# Reshaping a minibinder against a DUF2007 protein

The target is a DUF2007 domain-containing protein from Actinomycetota.

Target sequence: MVVRIAIWSLFDSKTTRDELRESLADLDAPSAWLWNEGNERFGAVSFGGNQPEAFERARELIGRDPDAYEEFDAL

Starting binder sequence: MRILRLLSRIQAPDPDGDEIITVDVYLVEDDDGNKDYRYEIYSDDRVYEQIEASSGLTEEQLEELAEALAKFYLRLR

Folding the sequences together gives this model.
Amino acid sequence: MVVRIAIWSLFDSKTTRDELRESLADLDAPSAWLWNEGNERFGAVSFGGNQPEAFERARELIGRDPDAYEEFDAL
Amino acid sequence: MRILRLLSRIQAPDPDGDEIITVDVYLVEDDDGNKDYRYEIYSDDRVYEQIEASSGLTEEQLEELAEALAKFYLRLR
Repeated sequence: MVVRIAIWSLFDSKTTRDELRESLADLDAPSAWLWNEGNERFGAVSFGGNQPEAFERARELIGRDPDAYEEFDAL
Repeated sequence: MRILRLLSRIQAPDPDGDEIITVDVYLVEDDDGNKDYRYEIYSDDRVYEQIEASSGLTEEQLEELAEALAKFYLRLR
């Protein structure tokens, strides 16, 4: 299974953690969110599939590409 | 917030050094009584990250995310 993690820093963003959490909770695709309050970083996580819907939803709301993005495979 | 229990521990050795990245996954309860997960990512020398994460994941997803986080922080350091 592929796990995709995309991280944004929200320090210069109009979009809030709560706005993102609420939006991701509405997705049909298996997804999760991460929040680091200490550095105000938000993470969108997708499990499986070819289209990372959590990433695309978060990217659309935040209005820019993530600061870090990685994919991890189970072999 | 309070830790209710440790759900899982994943360790990923640093292939380029002696360090082992550990990710502990806790079930936690916030001040409003809601249950969530907390990931603590650390090594012998320091804590890299403490992350609040969404609830509702399966046990398999919790472990897959913990493994992915360990690998992610190995790449970032």

All structures and outcomes here are computed predictions that have not been verified by measurement.

## Round 1

With A to T at position 53 in place, the binder is predicted to bind about as well as the starting design. Either residue, on binder strand 4, only grazes target W33 and L34, so threonine seems to have little to work with. Binder F72 gains contact with target I5, while binder S54 loses a backbone hydrogen bond to target W33. The starting design remains the current lead.

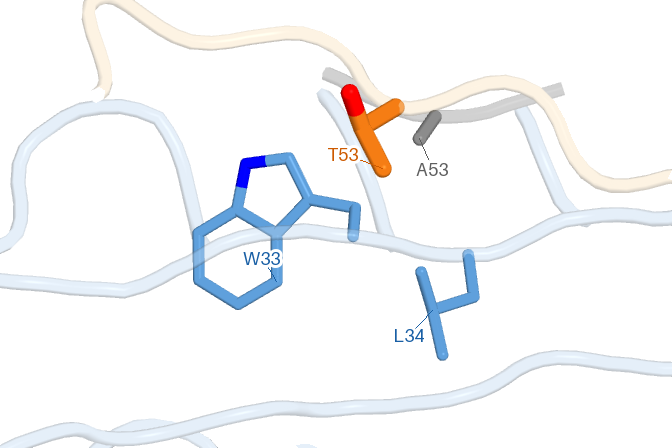
A to T at position 53 beside target W33 and L34, with the old side chain gray, the new one orange and target residues blue. In every panel, a dashed line is a polar contact in that particular model; only those that persist from model to model count as bonds in the text.

## Round 2

In this model, E to R at position 49, E to Q at 52 and L to I at 65 leave the binder far worse at binding. In the lead, E49 hydrogen-bonds to target N36, E52 lies against target W33, and helix residue L65 meets target V45 and F47. The variant cannot be placed reliably, so no single swap can be blamed. All are dropped.

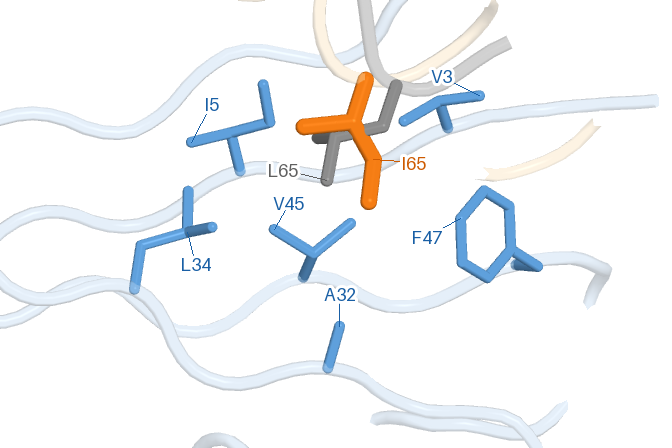
L to I at position 65, with target I5, L34, V45 and F47.

## Round 3

The variant with Q to E at position 61 roughly keeps the predicted strength of the current lead. Both side chains rest on target F47 from the binder's helix, suggesting that their shared shape matters more than the added charge. The lead keeps Q61.

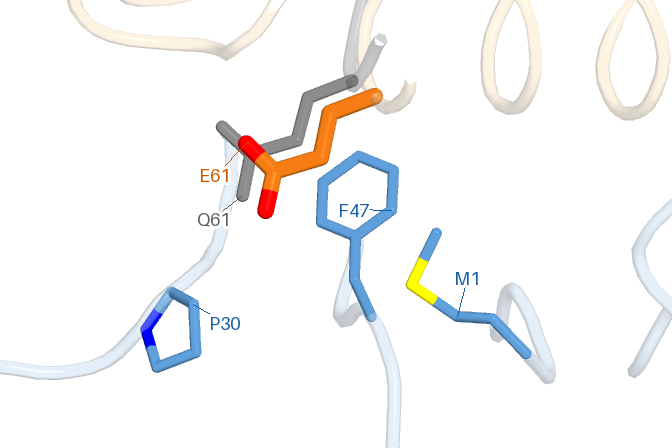
Q to E at position 61, with target M1, P30 and F47.

## Round 4

Swapping E to Y at position 52, S to W at 54 and Q to L at 61 gives predicted binding much like the current lead's. Binder Y52 keeps its backbone bond to target W35 but leaves target W33. In the binder's loop, W54 gives up serine's hydrogen bonds to that same W33, while on the helix L61 adds target M1. Gains and losses may cancel, and nothing is carried forward.

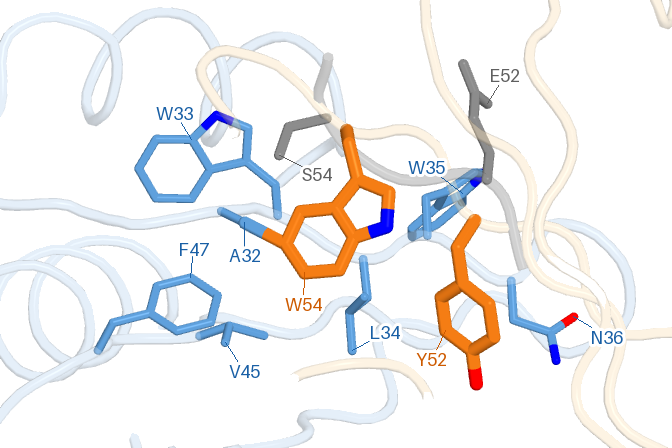
S to W at position 54 and E to Y at 52, with target A32, W33, L34 and W35.

## Round 5

The binder bearing L to V at position 65 is expected to engage the target less tightly than the current lead. Valine still touches target V45 and F47, but being shorter and branched near the backbone, it probably fills this hydrophobic patch less well and suits a helix less. L65 stays.

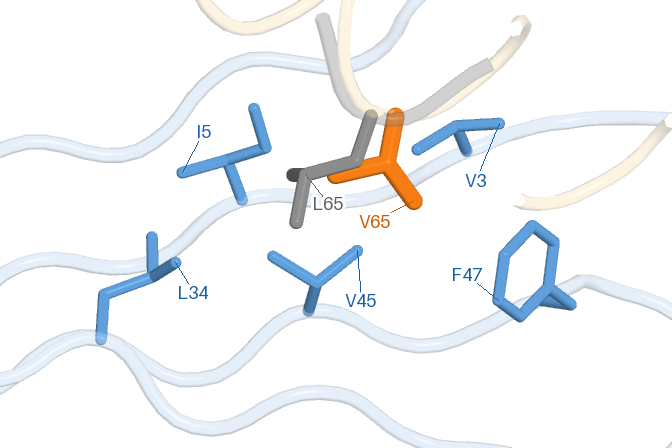
L to V at position 65, with target L34, V45 and F47.

## Round 6

With E to M at position 52, L to I at 65 and L to P at 69, predicted binding is far worse. The lead's L65 and L69 cover target V45, F47 and I5, but no trustworthy complex emerges for the variant. Proline may disrupt the helix, though its effect is not isolated. The swaps are discarded.

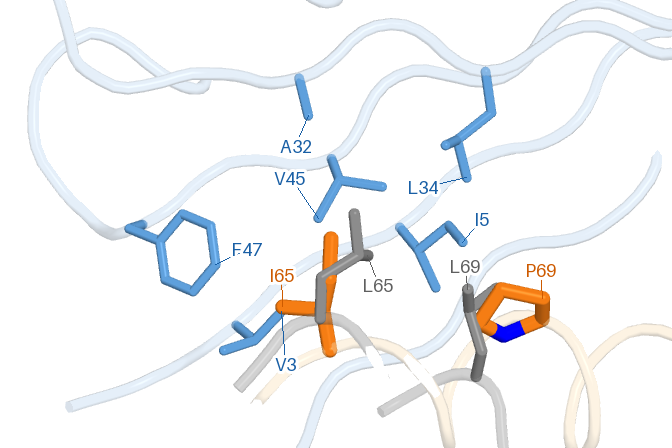
L to I at position 65 and L to P at 69, with target I5, V45 and F47.

## Round 7

In this model, I to T at position 51 and L to E at 57 appear to weaken binding. Strand residue T51 still touches target L34, while loop residue E57 keeps target F47 but loses target A32. Both swaps put polar groups against nonpolar surface, so either could be responsible. The lead is unchanged.

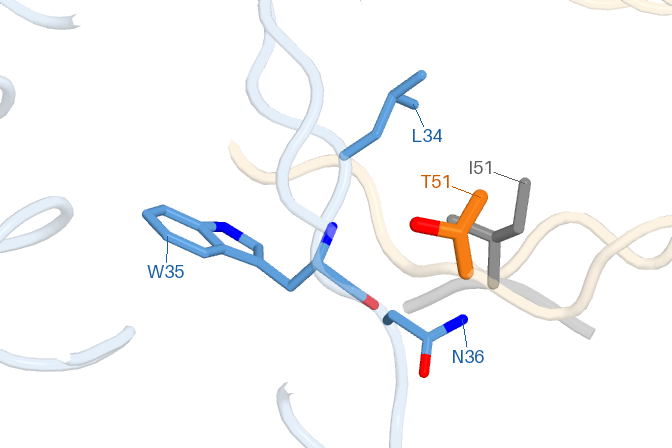
I to T at position 51, with target L34, W35 and N36.

## Round 8

The variant with F to A at position 72 loses predicted strength against the current lead. From the binder's helix, the phenyl ring spreads across target I7, A68, E70 and F72, whereas alanine hardly reaches the surface. New contacts elsewhere, including binder Y73 on target I7, apparently cannot replace the ring. Phenylalanine stays.

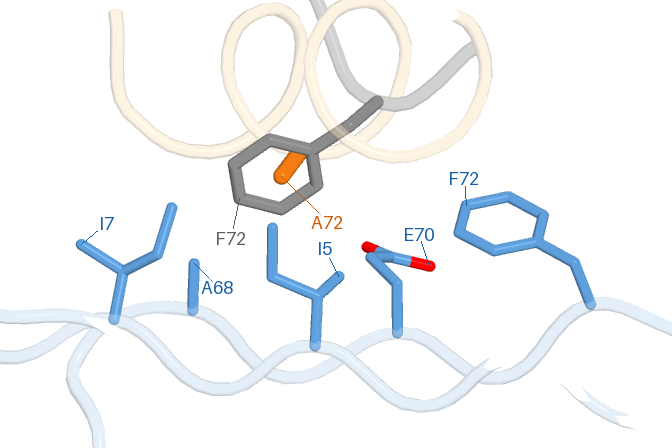
F to A at position 72, with target I5, I7, A68, E70 and F72.

## Round 9

Swapping E to D at position 49, E to T at 52 and K to R at 71 gives tighter predicted binding than the current lead. Binder position 49 trades a hydrogen bond to target N36 for a salt bridge with target R41. Binder T52 keeps the backbone pairing and shifts its packing from target W33 to W35, while R71, like the lysine, lies on target F72. The charge pairing may help, but credit cannot be divided. All three swaps enter the new lead.

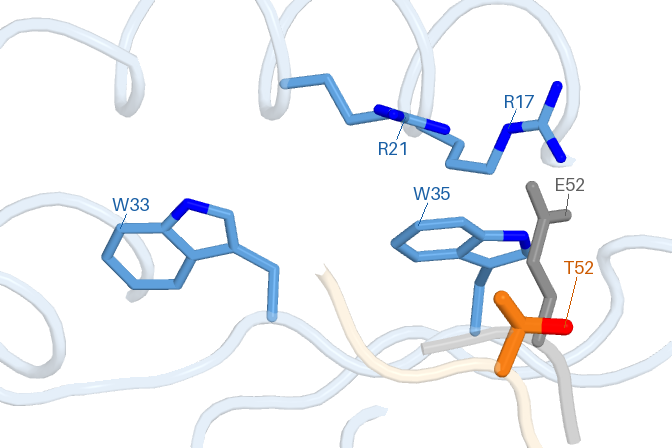
E to T at position 52, with target R17, R21, W33 and W35.

## Round 10

The binder bearing L to A at position 65 is predicted to hold the target less tightly than the current lead. Alanine only brushes target V45 and F47, where leucine sits against both. Since alanine suits helices well, lost hydrophobic bulk is the likely cause, consistent with the valine result. L65 is retained.

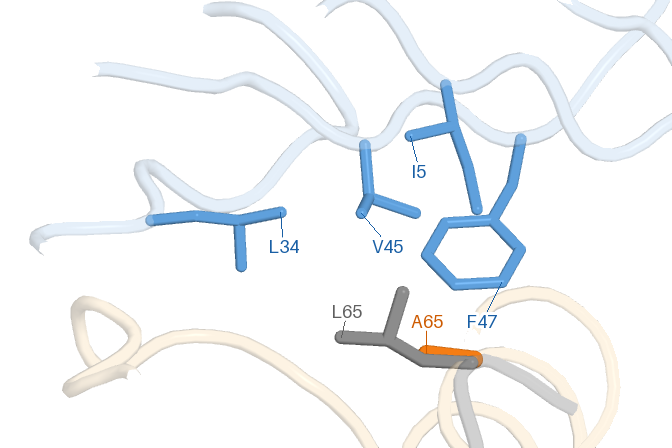
L to A at position 65, with target I5, L34, V45 and F47.

## Round 11

With R to V at position 38, A to L at 53 and F to W at 72, the binder is expected to bind worse. On binder strand 3, V38 loses arginine's salt bridge to target E37. Binder L53 gains packing on target A32 and L34, but neighboring S54 loses a hydrogen bond to the target's W33 backbone. Binder W72 touches the same residues as phenylalanine. The polar losses may outweigh the added packing, and the lead stands.

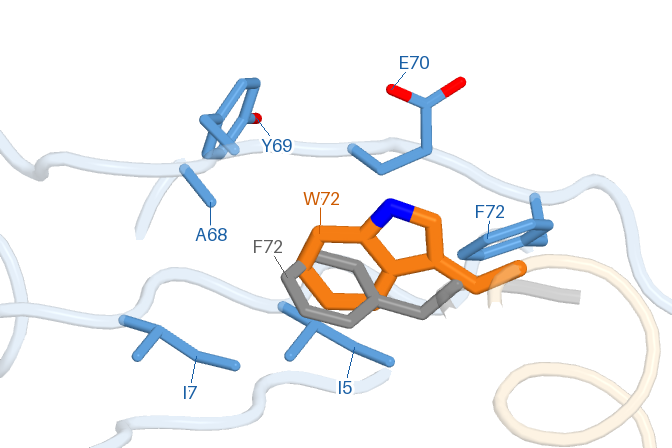
F to W at position 72, with target I5, I7, E70 and F72.

## Round 12

In this model, T to E at position 52, L to A at 65 and F to Y at 72 leave binding far worse. The lead uses these positions to reach target W35, F47 and I7, respectively, but the variant's placement is too uncertain to read. Alanine at 65 is already unfavorable alone, and tyrosine's hydroxyl might add to the cost. None is kept.

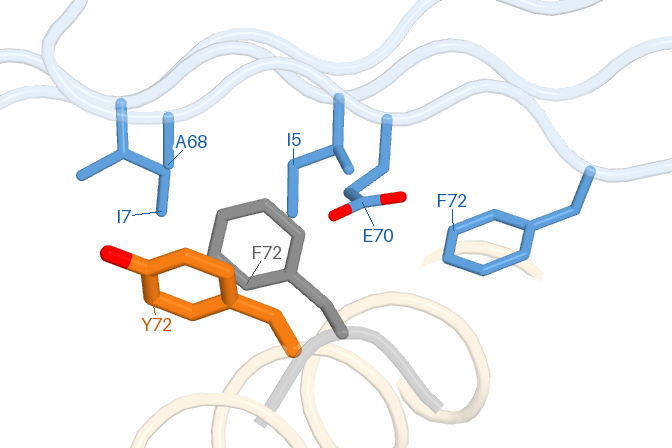
F to Y at position 72, with target I5, I7, A68, E70 and F72.

## Round 13

The variant with T to M at position 52, Q to F at 61 and E to F at 64 about matches the current lead's computed strength. Binder M52 meets target W35 as threonine does. On the helix, F61 adds target M1 and P30, and F64 adds target F47 and L75. The contacts do not explain why this wider coverage brings no benefit. The lead is unchanged.

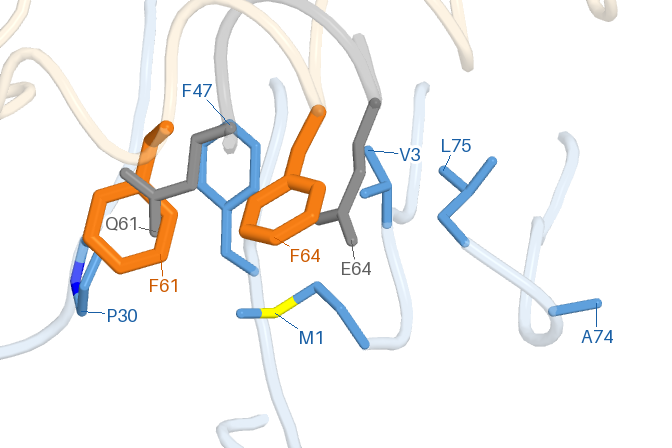
E to F at position 64 and Q to F at 61, with target M1, P30, F47 and L75.

## Round 14

Swapping I to W at position 51 gives tighter modelled binding than the current lead. Isoleucine touches target L34 and N36, and the broad indole extends this to target I7, W35 and R41. Binder Q50 also gains a backbone hydrogen bond to target N36. These gains apparently outweigh the lost salt bridges from binder R38 and D49 to target E37 and R41. W51 joins the lead.

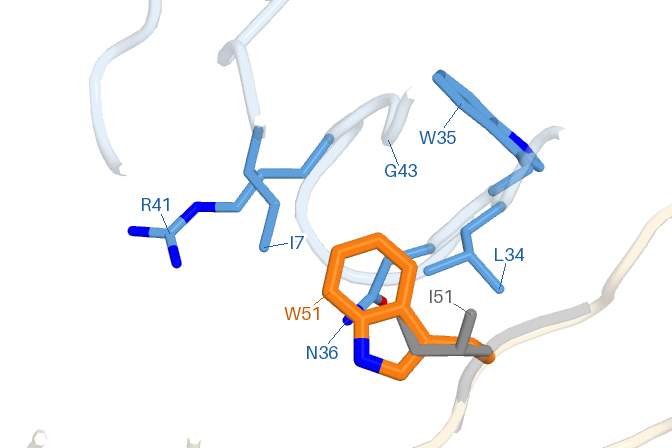
I to W at position 51, with target I7, L34, W35, N36 and R41.

## Round 15

The binder bearing A to T at position 53 is predicted to engage the target less tightly than the current lead. Threonine settles on target L34, which alanine only skims, and binder D49 regains its salt bridge, but binder T52 loses target W33. These changes offer no clear explanation. The same swap is neutral in round 1, so its effect seems to depend on its surroundings, perhaps the bulky binder W51. A53 stays.

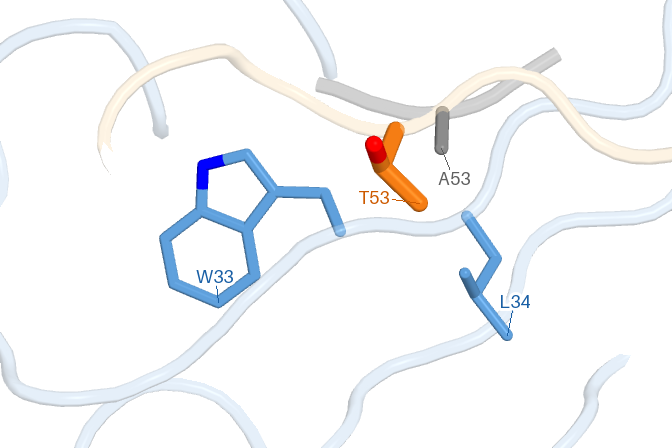
A to T at position 53, with target W33 and L34.

## Round 16

With D to L at position 36 and T to E at 52, the binder is predicted to bind better. Neither residue at 36, on binder strand 3, makes steady target contact. Binder E52 keeps the backbone bond and packing with target W35 and adds a salt bridge to target R21. That is a plausible source of the gain, although it is not isolated and the starting design's E52 lacks this bridge. Binder L57 and L65 also gain contact with target F47 and I5, respectively. Both swaps are kept.

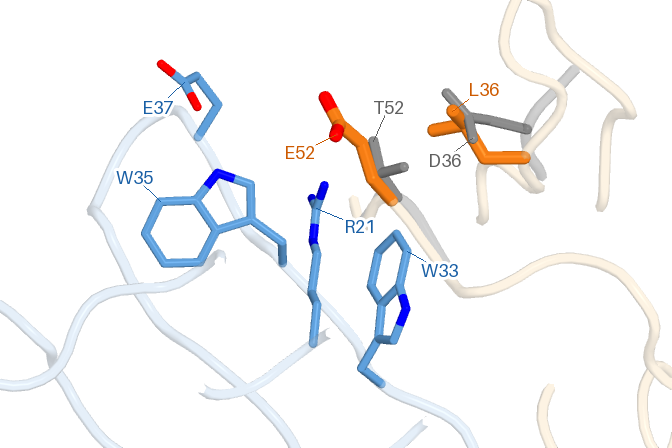
T to E at position 52 and D to L at 36, with target R21, W33, W35 and E37.

## The final design

The best design comes from round 16 and is predicted to bind far better than the start. It carries L36, D49, W51 and R71, with position 52 back at its original E.

Final sequence: MRILRLLSRIQAPDPDGDEIITVDVYLVEDDDGNKLYRYEIYSDDRVYDQWEASSGLTEEQLEELAEALARFYLRLR

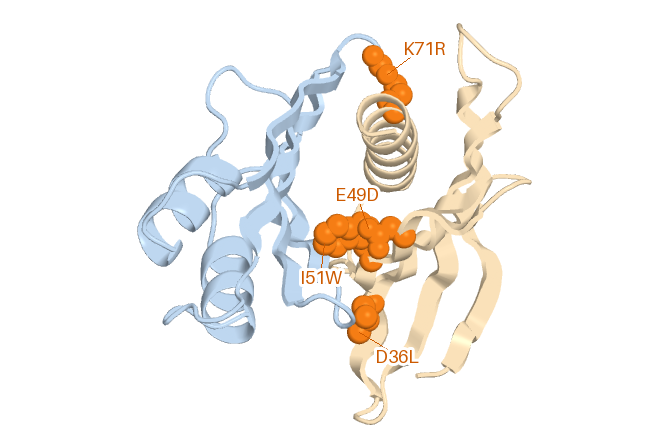
The whole final complex, with the target pale blue, the binder pale orange and side chains that differ from the start as orange spheres.

## What this target wants

The predictions favor a binder whose backbone at positions 52 and 54 pairs with target W35 and W33. Along this stretch, they favor a large aromatic at 51, the only swap predicted to improve binding on its own, and a small alanine at 53. Serine at 54 supplies a further hydrogen bond. Position 52 accepts several side chains, with glutamate able to reach target R21.

On the helix, they favor leucine at 65 against target V45 and F47, and phenylalanine at 72 against target I7 and its neighbors. Binder L57, A68 and L69 extend the hydrophobic face, while R75 pairs with target E70. Binder L36, D49 and R71 arrive only in combinations, so their individual worth is unknown.

The predictions argue against shrinking binder positions 65 or 72, enlarging 53 beside W51, making 51 and 57 polar together and, less certainly, putting proline in the helix. Extra aromatic bulk at 61 and 64 brings no evident predicted gain.